# Varying a minibinder against a bacterial PIN domain

A phenylalanine on a target helix marks this site, with greasy neighbours around it and several acidic side chains beyond. The target is a bacterial PIN domain-containing protein. Nothing here is measured: structures and binding outcomes are all computed.

Target sequence: MSKFLVSDANIVIDLEVGELLEAFFQLPYQFITPDILFEQELKIQHSHLLSLGLKLVELTENSMLYAFNLKQEHNPTSLNDLFCLSLAKQEQCPLLTGDRALRKVAALETVQTNGTIWIIEQLVLLQIIDKQRALFSLELMKNKGRRLPWEKAKEIINDIPD

Starting binder: MTPVQKVQARFDNFLQKIANIAQYVEDVHEKGKKSKSKKKSKQDLKQAANIGKQLANFHKTKEKIFKDLFAQAREEEAQ

Each design mutates the incumbent, the best binder so far, which meets the target through two helices.

## 1. Q47K

Binder Q47, on helix 2, hydrogen-bonds to target N69. Between incumbent and variant, neither is the better predicted binder. Lysine keeps that bond, which probably explains the tie.

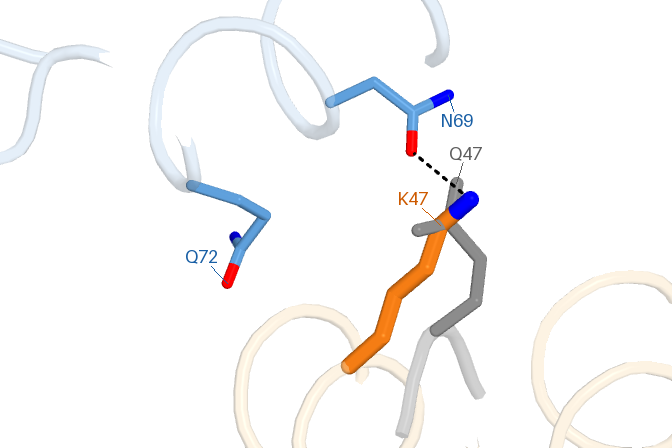
Q47K, with the old side chain gray, the new one orange, and target N69 and Q72 blue. In every panel, a dashed line is a polar contact in that particular model; the text follows the consensus of the predictions, so the two can differ.

## 2. L55I

Binder L55, on helix 2, rests against target F68, that phenylalanine. The modelled grip neither tightens nor loosens. Isoleucine reaches the same ring, so similar hydrophobic bulk seems sufficient.

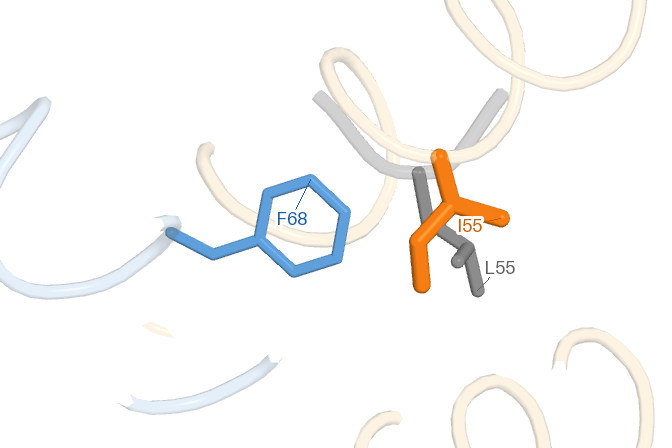
L55I beside target F68.

## 3. Q54I

Binder Q54, on helix 2, touches target F68 and K71 and hydrogen-bonds to the F68 backbone. Predicted binding improves, making this the incumbent. Isoleucine gives up the bond but keeps both neighbours, suggesting that packing matters more here.

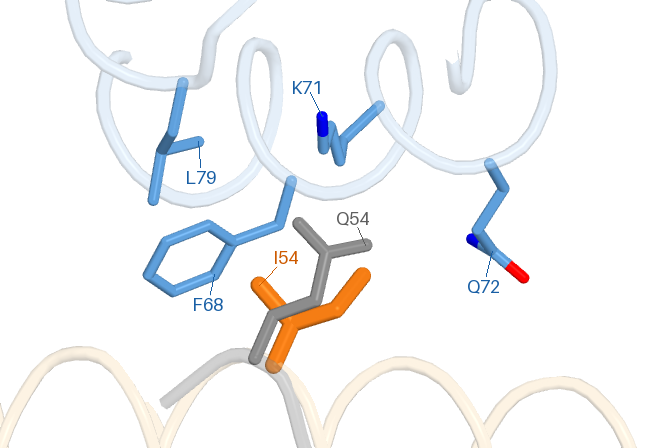
Q54I among target F68, K71, Q72 and L79.

## 4. F14E

Binder F14, on helix 1, has no lasting target contact. Neither version is predicted to bind better. Glutamate sits against the like-charged target E58, whose salt bridge switches from binder K17 to R10, perhaps an even trade.

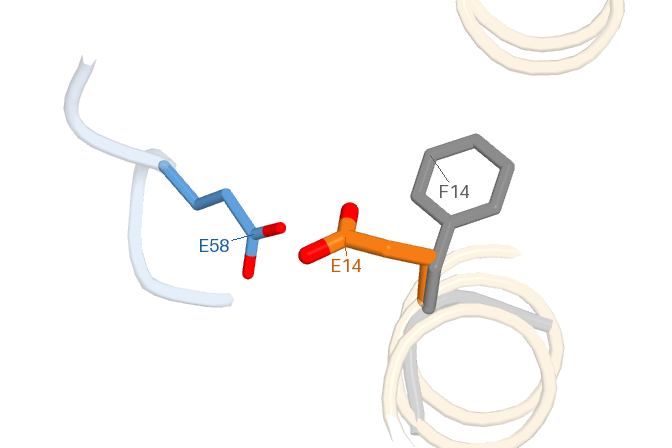
F14E near target E58, with the old binder overlaid on the new pose.

## 5. I54R

Binder I54 leans on target F68 and K71. The computed grip loosens. Arginine keeps both contacts and adds target L79, but repulsion from the positive K71 probably outweighs that.

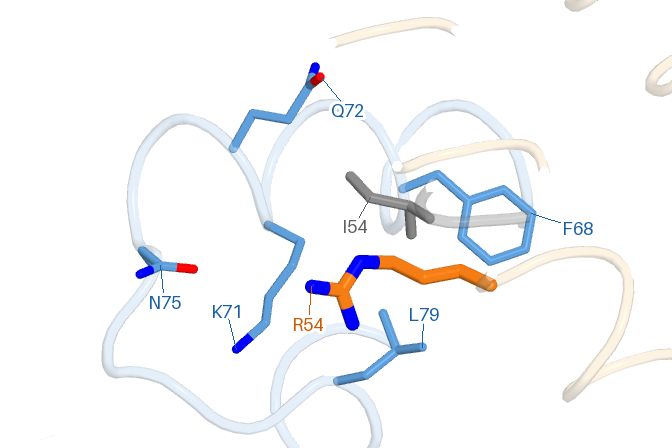
I54R among target F68, K71, Q72 and L79.

## 6. I21W

Binder I21, on helix 1, nestles against target E61, M64 and F68. Predicted binding is badly impaired. Tryptophan exchanges F68 for target L65 and the binder shifts, suggesting the ring is too large for this spot.

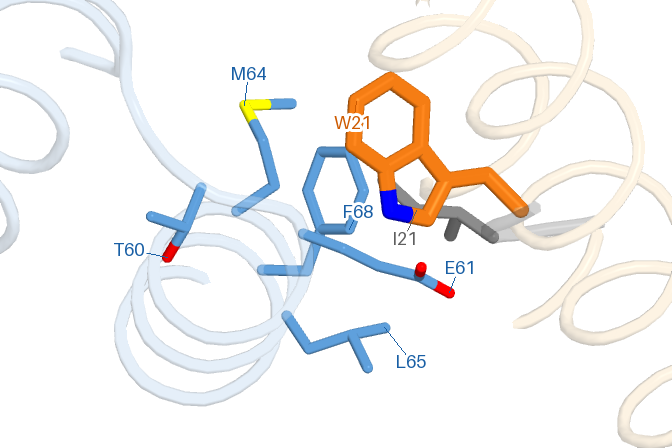
I21W with target E61, M64, L65 and F68.

## 7. Q47K+I54D+L55F

In the incumbent, Q47 hydrogen-bonds to target N69 and Q72, I54 touches target F68 and K71, and L55 also meets F68. Of the two designs, the incumbent is by far the better predicted binder.

Lysine keeps only N69, aspartate touches F68 and bonds to Q72, and phenylalanine stays against F68. Crowding around that ring is plausible, but no single mutation can be blamed.

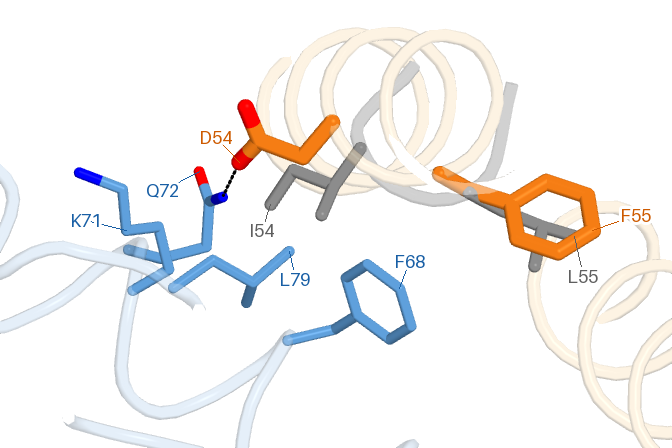
I54D and L55F near target F68, K71 and Q72.

## 8. K17Y+N20R+Y24W

On helix 1, binder K17 salt-bridges target E58, bonds to the L59 backbone and touches E61 and M64. Binder N20 bonds to target E61, and binder Y24 covers target L65. The modelled grip loosens sharply.

Tyrosine forfeits the E58 bridge, arginine forms one with E61, and tryptophan spreads onto target F68 and N69. The pose moves, possibly to accommodate the combined bulk.

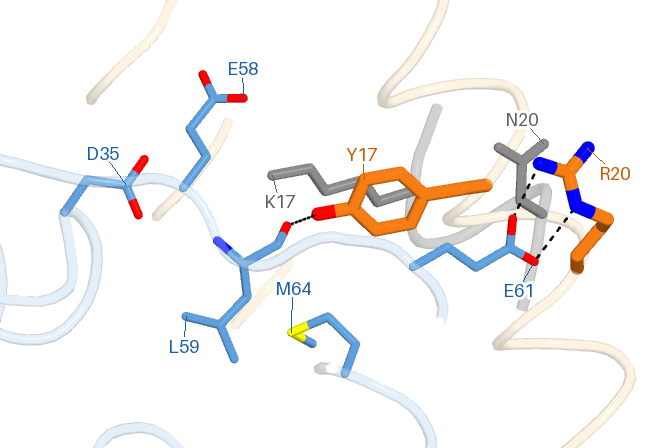
K17Y and N20R facing target E58, L59, E61 and M64.

## 9. I51Y

Binder I51, on helix 2, lies against target L65 and F68. Binding is predicted to suffer greatly. Tyrosine keeps both and bonds to target N69, yet binder I21 and F58 lose F68. The larger residue apparently disturbs packing elsewhere.

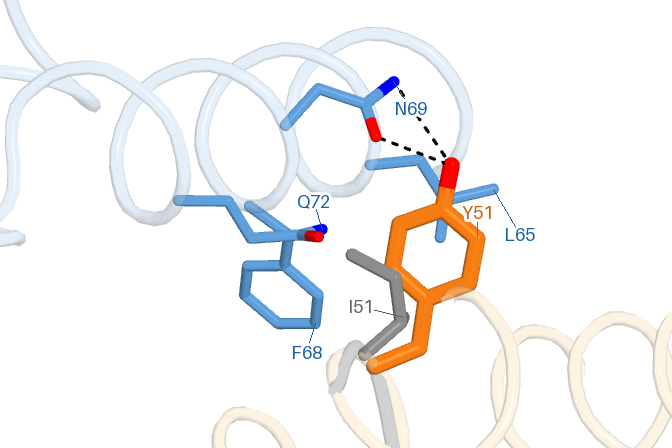
I51Y beside target L65, F68 and N69.

## 10. K17E+I21N+Q47N

Binder K17 pairs with target E58, binder I21 contacts target E61, M64 and F68, and binder Q47 bonds to target N69 and Q72. The incumbent is easily the better predicted binder.

The pose shifts, glutamate touches only E61, and the asparagines merely graze the target. Lost hydrophobic packing and an acid facing an acidic patch could both contribute.

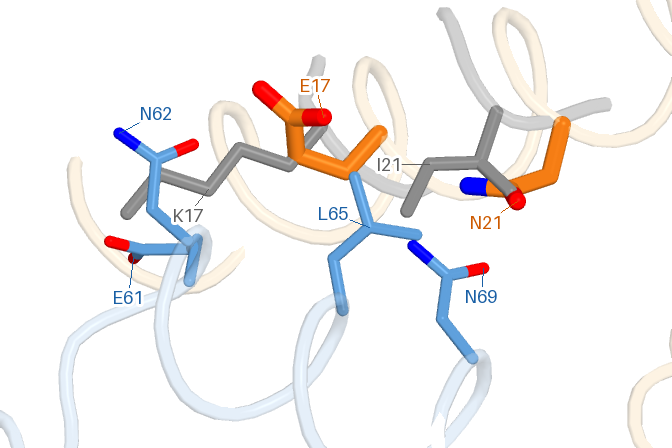
K17E and I21N near target E61 and L65, with the old binder overlaid on the new pose.

## 11. F14E+Q47K+I54D

Binder F14 has no steady partner, binder Q47 bonds to target N69 and Q72, and binder I54 meets target F68 and K71. The predicted grip tightens, and all three mutations carry forward.

Glutamate lies near target E58, which now pairs with binder R10. Lysine holds N69, aspartate touches target F68 and L79, and binder Y24 gains a bond to N69. F14E and Q47K are each neutral alone, but I54D is never tried alone, so credit stays with the combination. Design 7 shares two of these mutations, showing how much context matters.

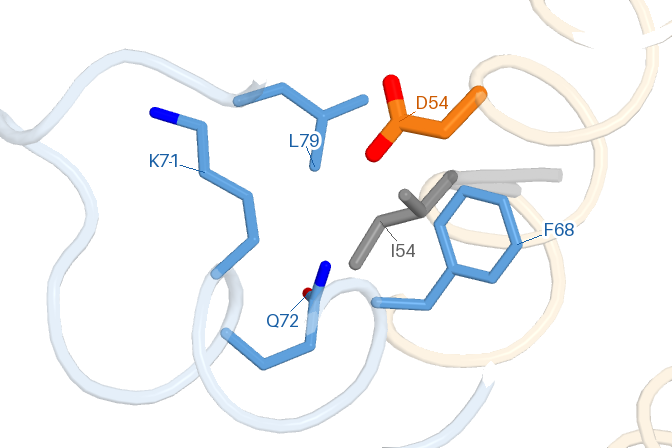
I54D among target F68, K71, Q72 and L79.

## 12. E26K+F58Y+T61V

Binder E26, on helix 1, has no target partner. On helix 2, F58 contacts target I36, M64, F68 and F83, while T61 touches target I36, E39 and Q40, bonding to the last. Neither design leads in predicted binding.

Lysine stays unengaged, tyrosine loses F68 and valine loses the hydrogen bond. Most packing survives, which may be enough.

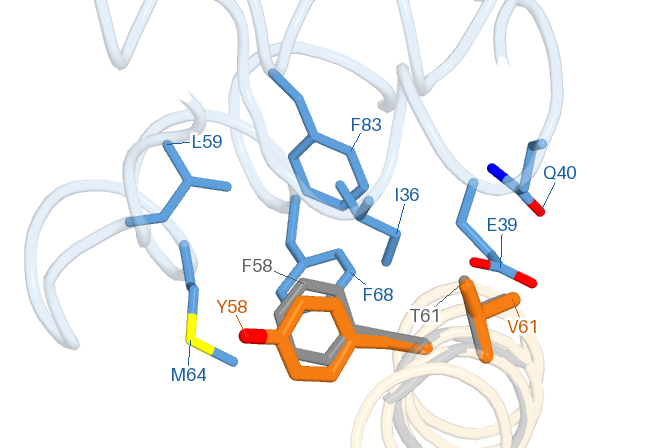
F58Y and T61V with target I36, Q40, M64, F68 and F83.

## 13. K17M+F58L+K62R

Binder K17 bonds to the target L59 backbone, and binder F58 fills the hydrophobic patch. K62, on binder helix 2, salt-bridges target D35 and touches I36. Of the two designs, predictions favor the incumbent.

Leucine and arginine keep their predecessors' partners, while methionine packs without the backbone bond. That loss or leucine's smaller volume might be responsible.

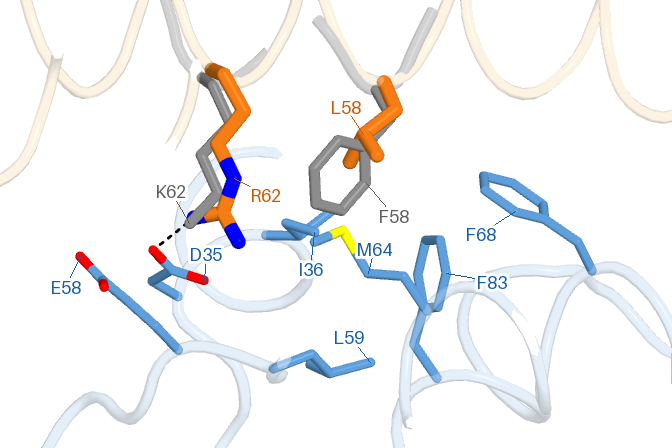
F58L and K62R near target D35, I36, M64 and F83.

## 14. E30Q

Binder E30, on helix 1, lies away from the target. The computed grip stays about the same. Glutamine makes no contact either, so this charge seems dispensable.

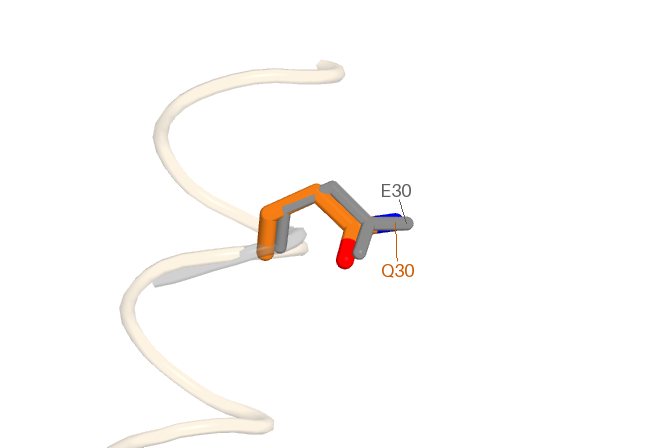
E30Q, with no target residue close enough to draw.

## 15. T61V

Binder T61 touches target I36, E39 and Q40 and hydrogen-bonds to Q40. Predicted binding is essentially unchanged. Similarly shaped valine keeps all three neighbours, implying that the hydroxyl adds little.

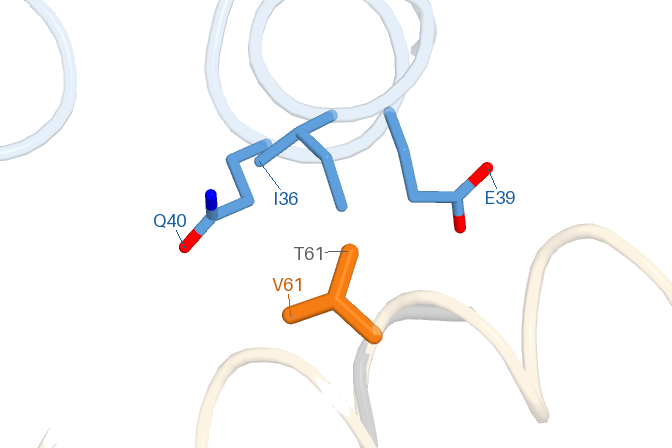
T61V against target I36, E39 and Q40.

## 16. K62G

Binder K62 pairs with target D35 and rests on I36. Neither design is expected to bind better. Glycine loses both contacts, but binder R10 picks up D35, possibly compensating.

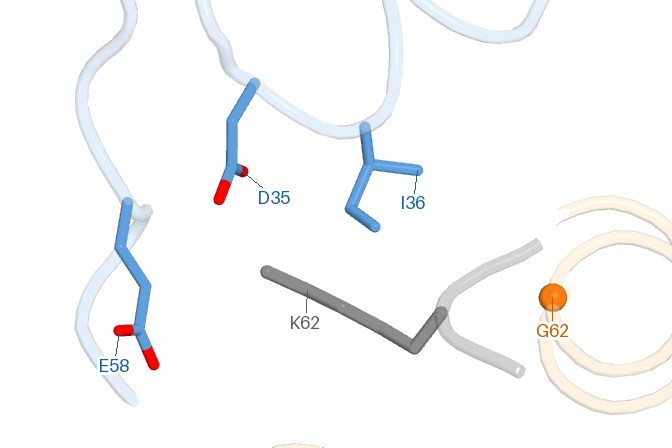
K62G near target D35, I36 and E58.

## 17. E14I+K62L+I65Y

Binder E14 sits near target E58, binder K62 pairs with target D35, and I65, on binder helix 2, touches target D35, I36 and E39. The modelled grip loosens.

Isoleucine finds I36, while leucine and tyrosine both move to target F38. Binder R10 also loses its E58 bridge, so the new contacts seem a poor exchange.

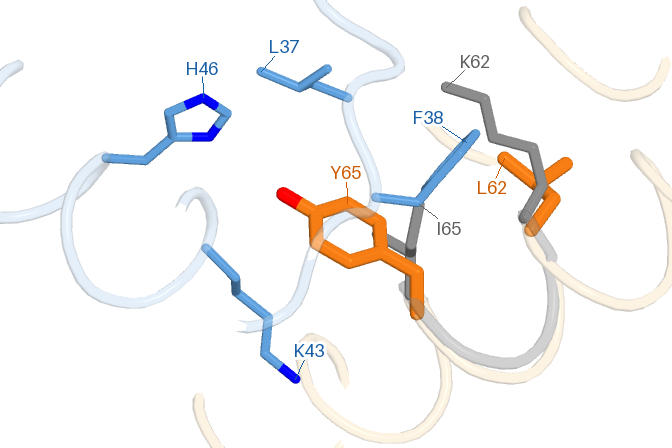
I65Y and K62L near target L37, F38 and K43, with the old binder overlaid on the new pose.

## 18. Y24I+I51Q+L55A

Binder Y24 touches target L65 and bonds to N69. Binder I51 and L55 both contact target F68, with I51 also reaching target Q72. Predicted binding is severely impaired.

Isoleucine keeps only L65, glutamine just brushes F68 and Q72, and alanine makes no steady contact. Stripping hydrophobic cover from F68 is a likely cause, though the mutations are not separated.

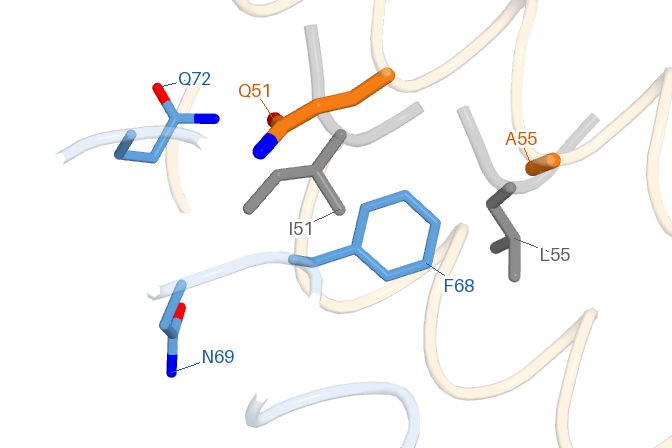
I51Q and L55A beside target F68, N69 and Q72.

## What the target wants

The overall best is design 11, which carries F14E+Q47K+Q54D relative to the start. It has a confidently modelled interface and is predicted to bind far better than the starting binder.

Final binder: MTPVQKVQARFDNELQKIANIAQYVEDVHEKGKKSKSKKKSKQDLKKAANIGKDLANFHKTKEKIFKDLFAQAREEEAQ

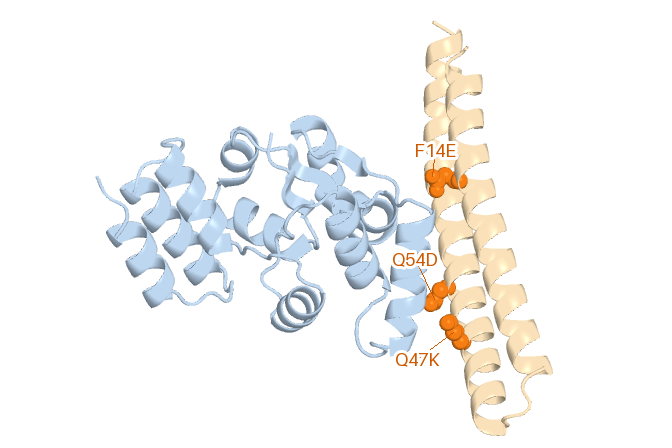
The final complex, with the target pale blue, the binder pale orange and side chains that differ from the start as orange spheres.

The predictions favor snug hydrophobic packing around target F68: medium aliphatic side chains at binder positions 21, 51 and 55, and an aromatic at 58. Binder position 54 takes isoleucine, or aspartate alongside E14 and K47, but arginine near target K71 is disfavored.

Around that core, the favored binder keeps K17 for the target L59 backbone, N20 for target E61, Y24 for target L65 and N69, and I65 for target I36, although these are only varied in combinations. Binder positions 30, 47, 61 and 62 tolerate the single changes tried. Above all, the predictions argue against large rings at 21 or 51, and against combinations that make the core smaller or more polar.